The binder covers a face of a CSD domain-containing protein from Lactobacillales that is built mainly from β-strands. Three exposed phenylalanines form an aromatic patch, polar and charged residues surround it, and a neighboring loop presents an isoleucine and an arginine.

The target sequence is: MLQGTVKSFDALKGFGFIEVEDEPDVFVHFSGIEGSGHKELEAGQNVELVVVAGIRGPQAAHVRVIKNTDSEDVEDEL

The starting binder, a 120-residue nanobody, is: QVQLVESGGGLVQPGGSLRLSCAASGFTFSDYLFTWVRQAPGKGPEWIAVIDHSGYSARTDSTKGRFTISRDNAKNTLYLQMTSLKPEDTALYYCAKDDGENFDDELEYRGPGTQVTVSS

Backbone model:
């Protein structure tokens, strides 16, 4: 698992880019985000991810938001 | 009918620059992502860069920041600006249209490519 920061995410189109230190920005599609329900990211969020290489470039998989503040806010269950 | 046609390749000396173009027709250019890929003789395809519908982009680290993808939605054209060219950049360069949903090593539509040859 790598750590990265969301550079951009278009919630209407369902994809964006994650910045990883010393690496090229990694494409993320909403289908690569773990969890149920609202699968979207916001610029500035810290995430952990796996990078999958392919002909279309590196793509993010198993993306999870990691932040103590965000974790406290998400205690609600849903 | 979807069509992508690359141009701007050719023979260039090491250290030189080229701008590749990819002219698109038959679809709403501004709705899609686009990718540049290259394939050198005897090698598999190598991803170069991707740009989304909003202009955000990412590029392979292997070119060390020498190549820049861009798009002009008014002209339905995708570009790859290449600088500080090296012999290892010799390859067929082609563009591809992408809707963003597929993680497979399949390209929805691609052009026939434009040859770049870097040699003394």
């Amino acid at each position: 698992m790598l750590q990265g920061t969301v550079k951009s995410f278009d919630a209407l189109k369902g994809f964006g880019f994650i910045e990883v230190e010393d690496e090229p920005d990694v494409f993320v599609h909403f289908s690569g985000i773990e969890g149920s329900g609202h699968k979207e990211l916001e610029a500035g969020q810290n995430v952990e991810l796996v990078v999958v290489a392919g002909i279309r470039g590196p793509q993010a998989a198993h993306v999870r938001v990691i932040k103590n503040t965000d974790s406290e806010d998400v205690e609600d269950e849903l | 009918q979807v069509q992508l046609v690359e141009s701007g390749g050719g023979l260039v000396q090491p250290g030189g620059s080229l701008r590749l173009s990819c002219a698109a027709s038959g679809f709403t250019f501004s709705d899609y992502l686009f990718t540049w890929v290259r394939q050198a003789p005897g090698k598999g395809p190598e991803w170069i860069a991707v740009i989304d519908h909003s202009g955000y982009s990412a590029r392979t680290d292997s070119t060390k920041g020498r190549f820049t993808i861009s798009r002009d939605n008014a002209k339905n054209t995708l570009y790859l600006q290449m600088t500080s060219l090296k012999p290892e950049d010799t390859a067929l360069y082609y563009c591809a249209k992408d809707d963003g949903e597929n993680f497979d090593d399949e390209l929805e539509y691609r052009g026939p490519g434009t040859q770049v040859t870097v040699s003394s």

Numbering runs sequentially along each chain rather than following an antibody scheme. All structures and effects here come from comparing computed predictions, not from measurements.

At the start, the binder's CDR1 and CDR2 cover target Phe15, Phe17 and Phe27, while its CDR3 and framework meet the loop carrying target Ile55 and Arg56. Each trial mutates the parent, the best design so far, and its mutations are carried forward only if they improve on it.

Trial 1 changes Asp52 to Leu in CDR2, with Asp105 to Leu and Leu107 to Phe in CDR3. Predicted binding is weaker. In the parent, Asp52 lies against target Phe15 and Phe17, Asp105 hydrogen-bonds to the backbone of target Ile55, and Leu107 touches that same residue. A leucine side chain cannot make that bond, but the variant has no reliable placement, so the cause stays open.

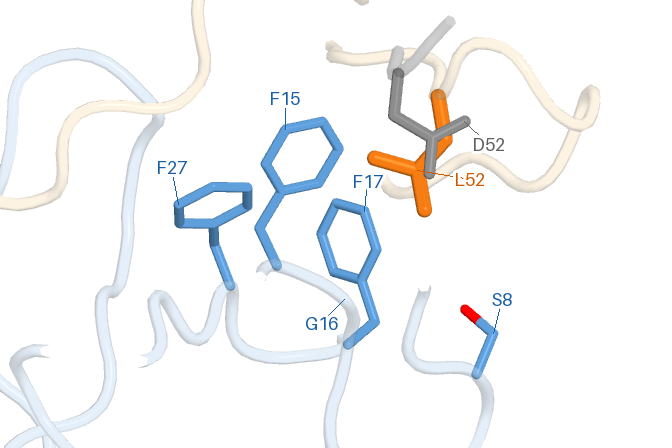
Asp52 to Leu, with the old side chain gray, the new one orange and target residues, including Phe15 and Phe17, blue. Each close-up shows one of several predicted models, with close polar atoms joined by dashes; the text goes by what most predictions agree on, which may be fewer bonds.

Trial 2 mutates Tyr56 to Leu in CDR2, and predicted affinity decreases. The tyrosine rests on target Phe17. Where the leucine sits is uncertain, but a shorter, branched side chain plausibly covers that ring less well.

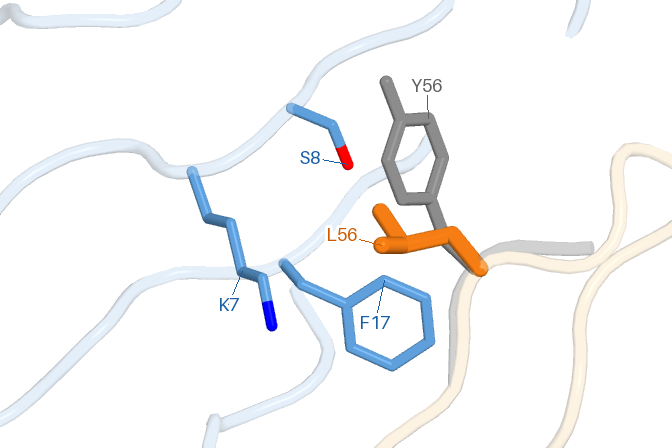
Tyr56 to Leu, overlaid on the parent's pose, near target Lys7, Ser8 and Phe17.

Trial 3 combines Leu33 to Lys in CDR1 with Asp98 to Leu and Phe103 to Met in CDR3. The predicted effect is negative. The original residues respectively contact target Phe15 and Phe27, form a salt bridge with target Arg56, and touch target Gln59. The new contacts are unresolved, though burying a charge and removing a salt bridge could both cost something.

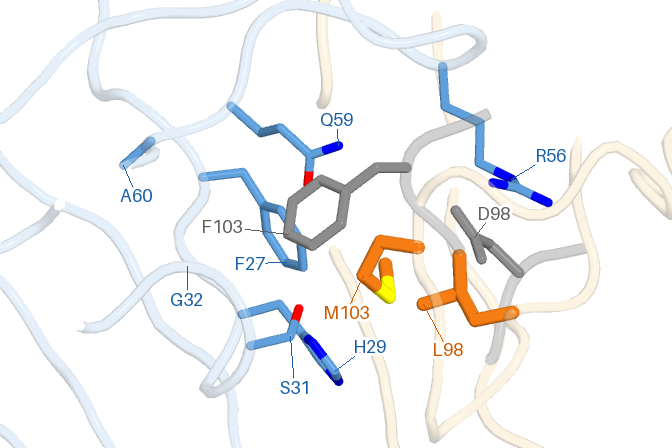
Phe103 to Met and Asp98 to Leu near target His29, Arg56 and Gln59.

Trial 4 changes Asn102 to Tyr in CDR3, and predicted affinity increases. The asparagine offers only a backbone hydrogen bond to target Arg56. The tyrosine bonds to that residue's backbone and also lies against target Phe27, Arg56 and Gln59, so broader coverage probably explains the gain. This variant becomes the parent.

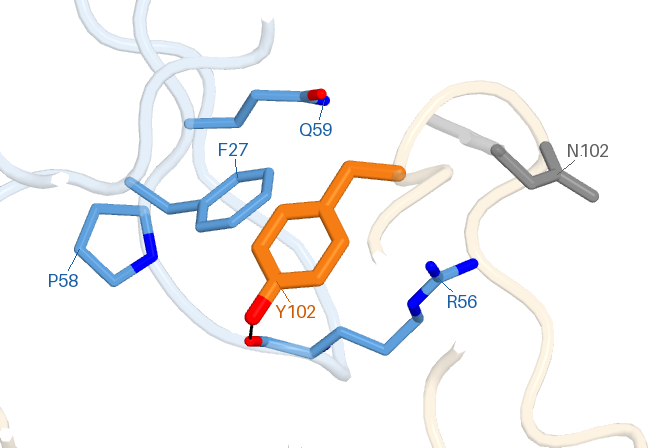
Asn102 to Tyr near target Phe27, Arg56 and Gln59.

Trial 5 mutates Ser54 to Arg in CDR2, leaving predicted binding about the same. The serine has no lasting target contact, whereas the arginine reaches target Asp10 without forming a salt bridge. Elsewhere, binder Pro45 loses contact with target Ile55. The parent is kept.

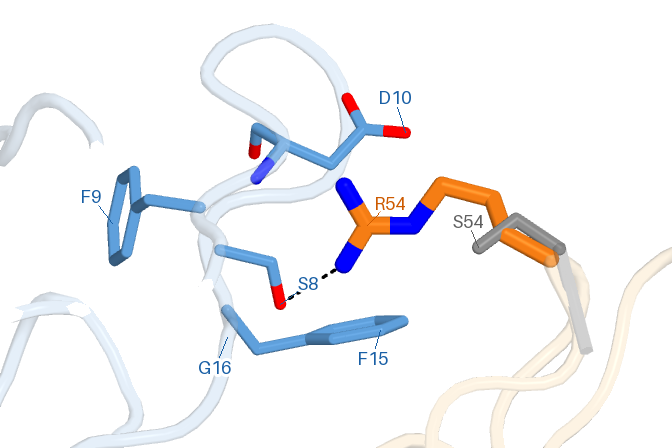
Ser54 to Arg near target Ser8 and Asp10.

In trial 6, Asp98 to Phe has a large negative predicted effect. Phenylalanine cannot replace the aspartate's salt bridge with target Arg56. No dependable structure emerges, but this single mutation suggests that the charge pair matters, that the ring is too bulky, or both.

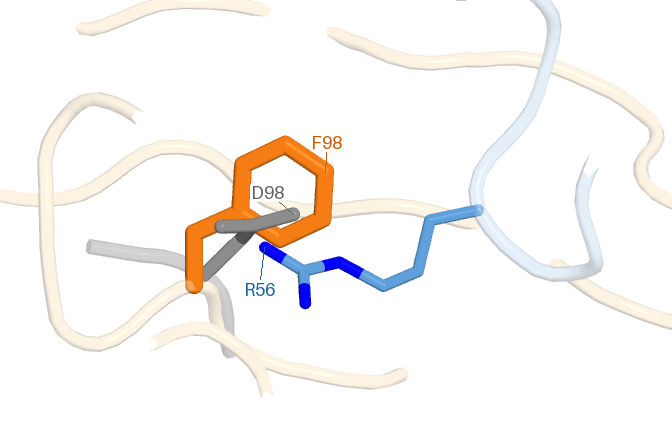
Asp98 to Phe, overlaid on the parent's pose, near target Arg56.

Trial 7 joins Leu33 to Ile with His53 to Phe and Ala58 to Asn in CDR2, giving a much poorer predicted binder. The parent's Leu33 and Ala58 touch the aromatic patch, and its His53 hydrogen-bonds to target Asp10 while lying against target Lys13 and Phe15. Phenylalanine keeps a ring but lacks the bonding nitrogens, a possible cause that the uncertain new geometry cannot confirm.

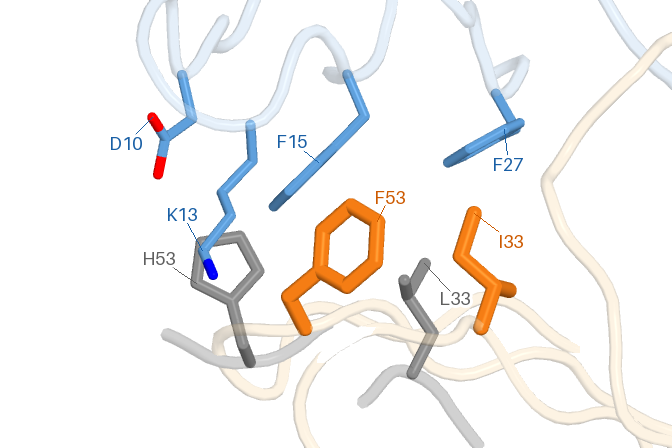
His53 to Phe and Leu33 to Ile near target Asp10, Phe15 and Phe27.

Trial 8 alters CDR3 with Asp98 to Lys, Gly100 to Ile and Tyr102 to Arg. Predicted affinity decreases sharply. Binder Asp98 and Tyr102 both engage target Arg56, and Gly100 grazes the aromatic patch. The variant cannot be placed reliably; two positive charges may repel the arginine, and isoleucine may crowd the patch.

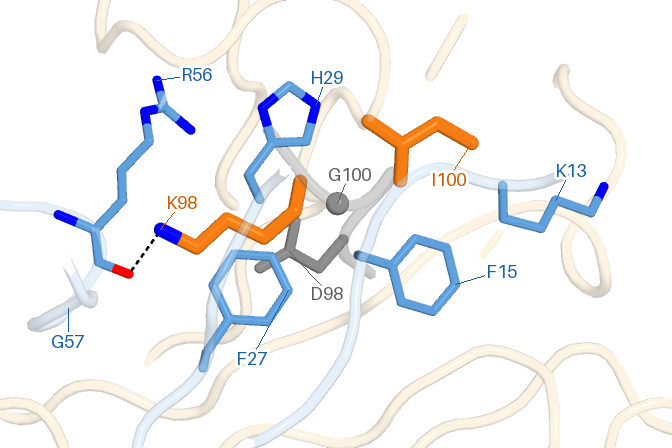
Asp98 to Lys and Gly100 to Ile near target Phe27, His29 and Arg56.

Trial 9 pairs Tyr56 to Trp with Asp105 to Gly, and predicted binding is far weaker. In this parent, Tyr56 fits against target Lys7, Ser8 and Phe17, and Asp105 bonds to the backbone of target Ile55. The new arrangement is unclear, but tryptophan may be too large, and glycine may loosen CDR3.

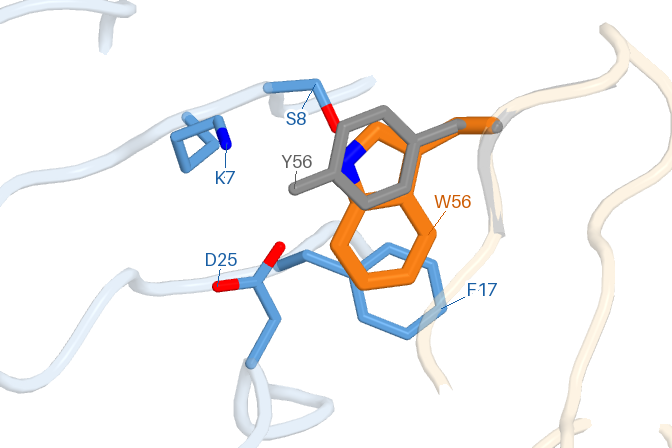
Tyr56 to Trp, overlaid on the parent's pose, near target Lys7, Ser8 and Phe17.

Trial 10 combines Ser54 to Lys, Tyr102 to Asn and Leu107 to Phe. The predicted effect is positive. Unlike the serine, Lys54 forms a salt bridge with target Asp10. Position 102 gives up its ring contacts, leaving a backbone bond to target Arg56, and Phe107 rests on that arginine where leucine touched both it and target Ile55. Binder Asp99 gains a salt bridge and Asp105 a backbone bond to the same arginine, while Pro45 leaves target Ile55. The added charge pairs may outweigh the lost packing, although no one mutation can be credited. All three pass into the new parent.

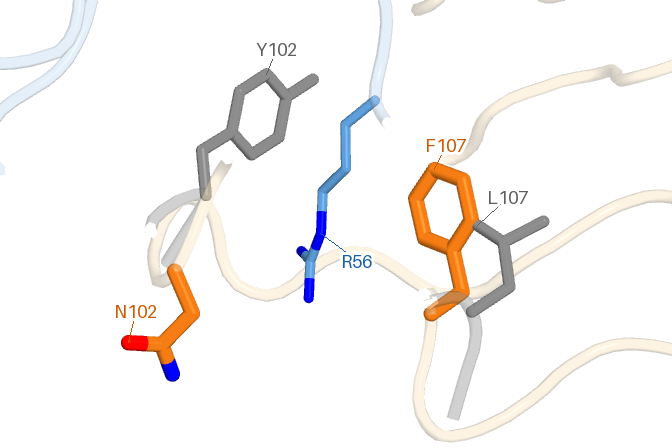
Tyr102 to Asn and Leu107 to Phe near target Arg56, with the old binder overlaid on the new pose.

Trial 11 changes Arg59 to Pro in CDR2 and Asn102 to Ile, and predicted affinity decreases greatly. Binder Arg59 only brushes target Pro24, and Asn102 bonds through its backbone to target Arg56. These contacts explain little and the new ones are unknown, though proline might distort the backbone.

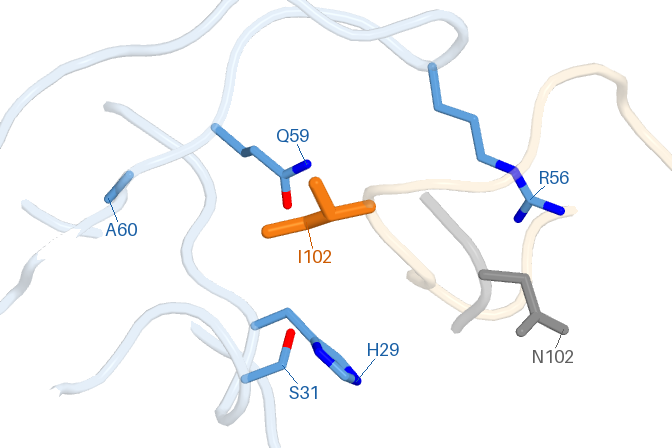
Asn102 to Ile, overlaid on the parent's pose, near target His29, Arg56 and Gln59.

With Leu33 to Gln, Tyr56 to Glu and Asp105 to Gly, trial 12 is a far poorer predicted binder. Between them, binder Leu33 and Tyr56 touch all three phenylalanines of the patch, while Asp105 makes a backbone bond to target Arg56. Polar replacements probably suit those rings badly, although no trustworthy structure shows it.

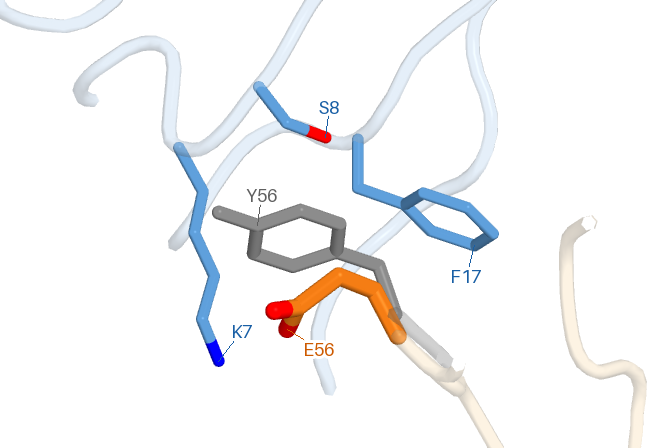
Tyr56 to Glu, overlaid on the parent's pose, near target Lys7, Ser8 and Phe17.

Trial 13 introduces Asp52 to Phe and Gly100 to Phe, with a strongly negative predicted effect. The aspartate sits against target Phe17, and the glycine skims target Phe15 and His29. Neither new ring can be located with confidence. An aromatic patch can favor aromatic partners, but these positions may lack the room.

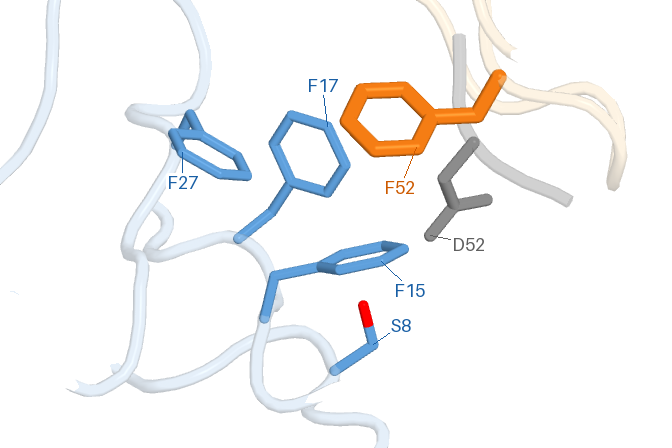
Asp52 to Phe near target Phe15, Phe17 and Phe27.

Trial 14 changes Lys54 to Arg and Ala58 to Ser, and predicted binding is stronger. Arg54 trades the lysine's salt bridge for a hydrogen bond to target Ser8, while still touching target Asp10. Ser58 keeps the alanine's contact with target Phe17 and adds a bond to the backbone of target Asp25. Binder Glu101 also gains a bond to target His29. These polar links around the patch plausibly act together, and the variant becomes the parent.

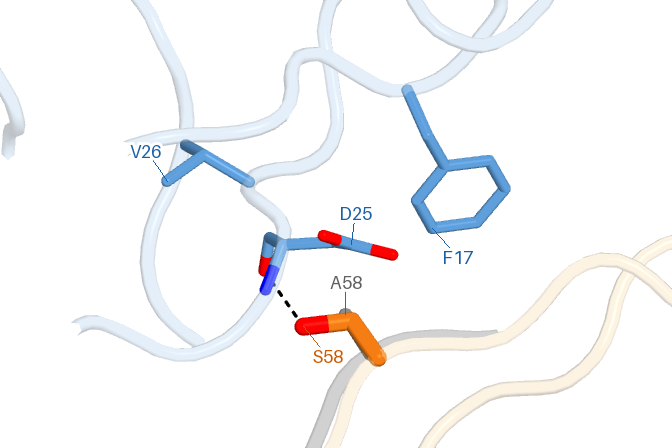
Ala58 to Ser near target Phe17, Asp25 and Val26.

Trial 15 makes Asp31 to Pro and Leu33 to Asn in CDR1, plus Asp99 to Leu in CDR3. Predicted affinity decreases steeply. In the parent, these positions supply a backbone bond to target Lys13, cover for target Phe15 and Phe27, and a salt bridge with target Arg56. All could suffer, but how this variant sits is undetermined.

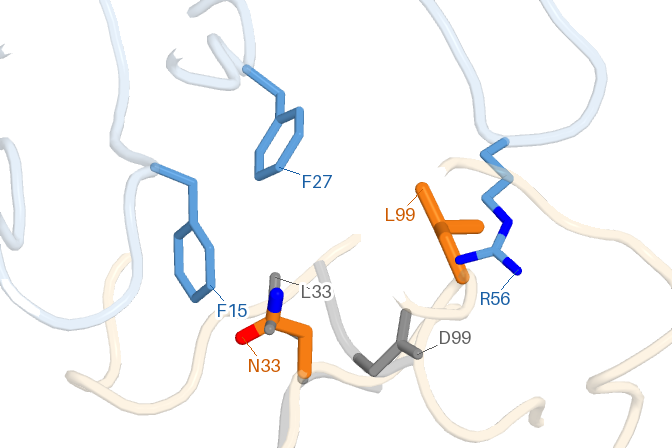
Asp99 to Leu and Leu33 to Asn, overlaid on the parent's pose, near target Phe15, Phe27 and Arg56.

Trial 16 combines Tyr56 to Arg, Asn102 to Thr and Phe103 to Leu, and predicted binding is much weaker. The new arginine keeps the tyrosine's contacts with target Ser8 and Phe17, but not Lys7. Thr102 makes glancing contacts where asparagine had no steady ones, and Leu103 meets target His29 instead of brushing Ser31. Despite some added packing elsewhere, binder Arg54, Asp99 and Glu101 lose their respective links to target Asp10, Arg56 and His29, which may account for the decline.

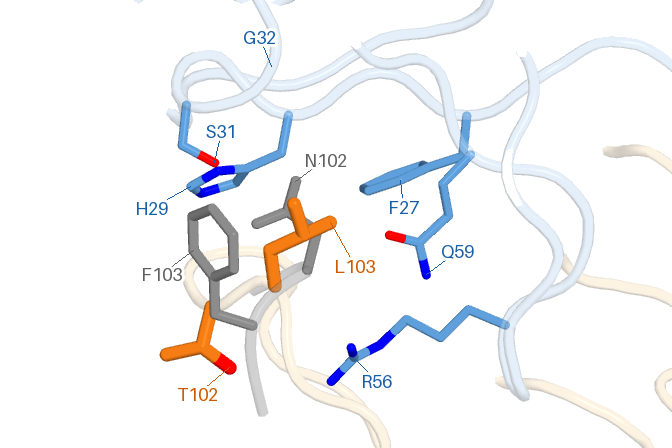
Phe103 to Leu and Asn102 to Thr near target His29, Ser31 and Arg56.

Trial 17 brings together Asp52 to Thr and Ser57 to Asp in CDR2 with Glu101 to Asp in CDR3. The predicted effect is large and negative. Binder Asp52 contacts target Phe17, Ser57 grazes target Phe17 and Asp25, and Glu101 bonds to target His29 and Arg56. Without a credible new structure, we can only suspect that Asp57 repels target Asp25 or that the shorter Asp101 cannot reach the histidine.

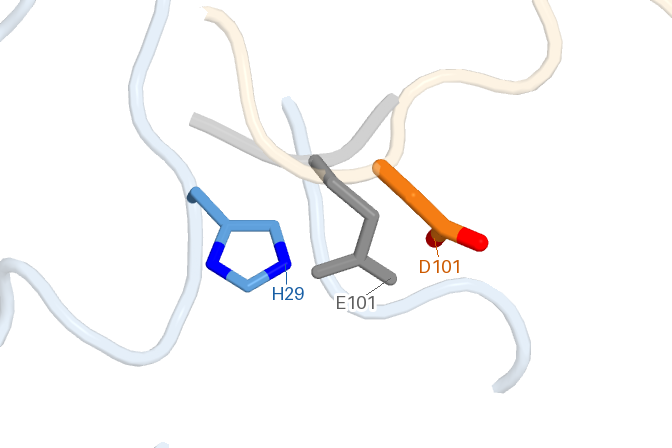
Glu101 to Asp near target His29.

Trial 18 changes Phe103 to Tyr, Asp104 to Ile and Phe107 to Met, all in CDR3, and predicted affinity decreases. Position 103 shifts its light contact from target Ser31 to Ile55, which the previously unengaged position 104 now also meets. Met107 loses the ring's contact with target Arg56. Although binder Asp98 gains packing there, Asp99 loses its salt bridge and Glu101 its bond to target His29. The new hydrophobic contact apparently does not compensate.

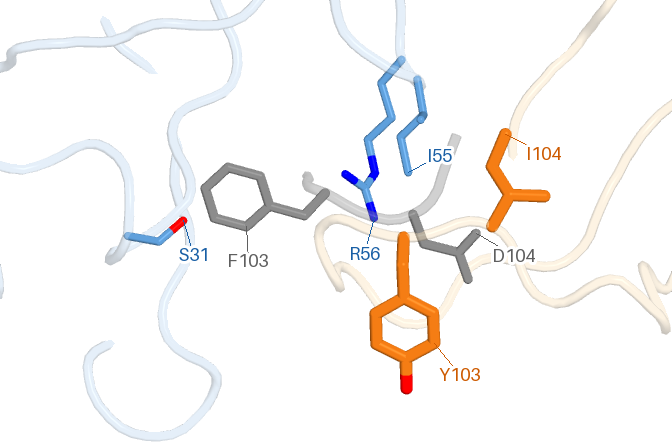
Phe103 to Tyr and Asp104 to Ile near target Ser31, Ile55 and Arg56.

Trial 19 carries His53 to Ser, Ser57 to Val and Asp105 to Val, and is a much poorer predicted binder. Ser53 only brushes target Lys13, giving up the histidine's bond to target Asp10 and its cover of Phe15. Position 57 remains marginal, while Val105 gains a backbone bond to target Arg56. New packing appears on target Ile55 and Asp25, but binder Asp99 and Glu101 lose their polar links. The losses in both loops probably dominate.

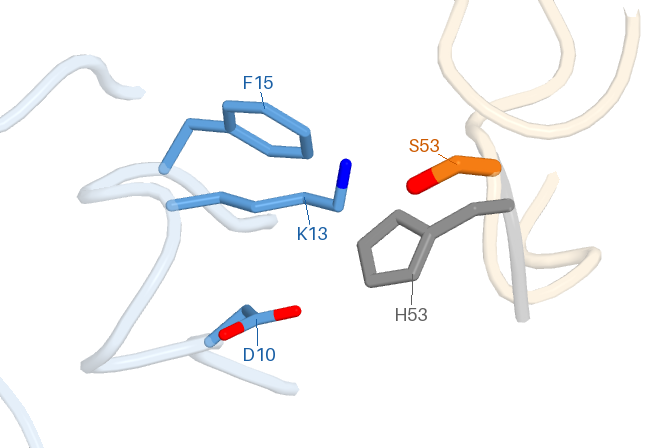
His53 to Ser near target Asp10, Lys13 and Phe15.

The best design overall comes from trial 14 and differs from the start by Ser54 to Arg, Ala58 to Ser and Leu107 to Phe. Its predicted binding is far stronger than the start's, and its interface is modelled with moderate confidence.

Its sequence is: QVQLVESGGGLVQPGGSLRLSCAASGFTFSDYLFTWVRQAPGKGPEWIAVIDHRGYSSRTDSTKGRFTISRDNAKNTLYLQMTSLKPEDTALYYCAKDDGENFDDEFEYRGPGTQVTVSS

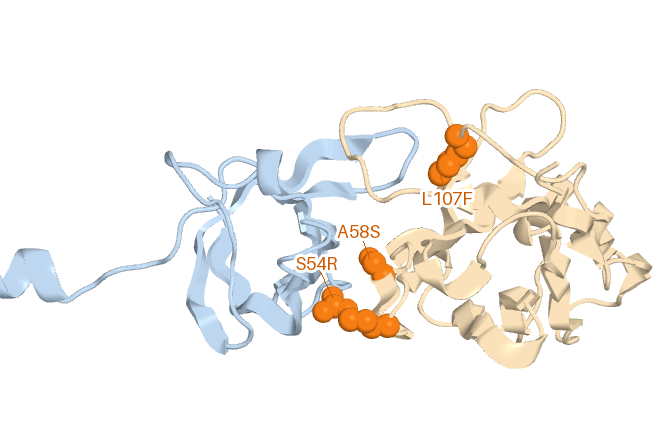
The final complex, with the target pale blue, the binder pale orange and side chains that differ from the start as orange spheres.

Over the target's aromatic patch, the predictions favor closely fitting cover from binder Leu33, Val50, Asp52, His53 and Tyr56, with the tyrosine supported by a single-mutation trial. Around the patch they favor hydrogen bonds: His53 to target Asp10, Arg54 to target Ser8, a small Ser58 to the backbone of target Asp25, and Glu101 to target His29. At target Arg56 they favor acidic partners at binder positions 98 and 99, with aromatic packing from Trp47 and Phe107.

Most mutations come in groups, so the cautions are tentative. The predictions disfavor polar residues at binder position 33, extra bulk at 52 or 100, replacing the rings at 53 or 56, and trading a salt bridge with target Arg56 for hydrophobic contact with target Ile55.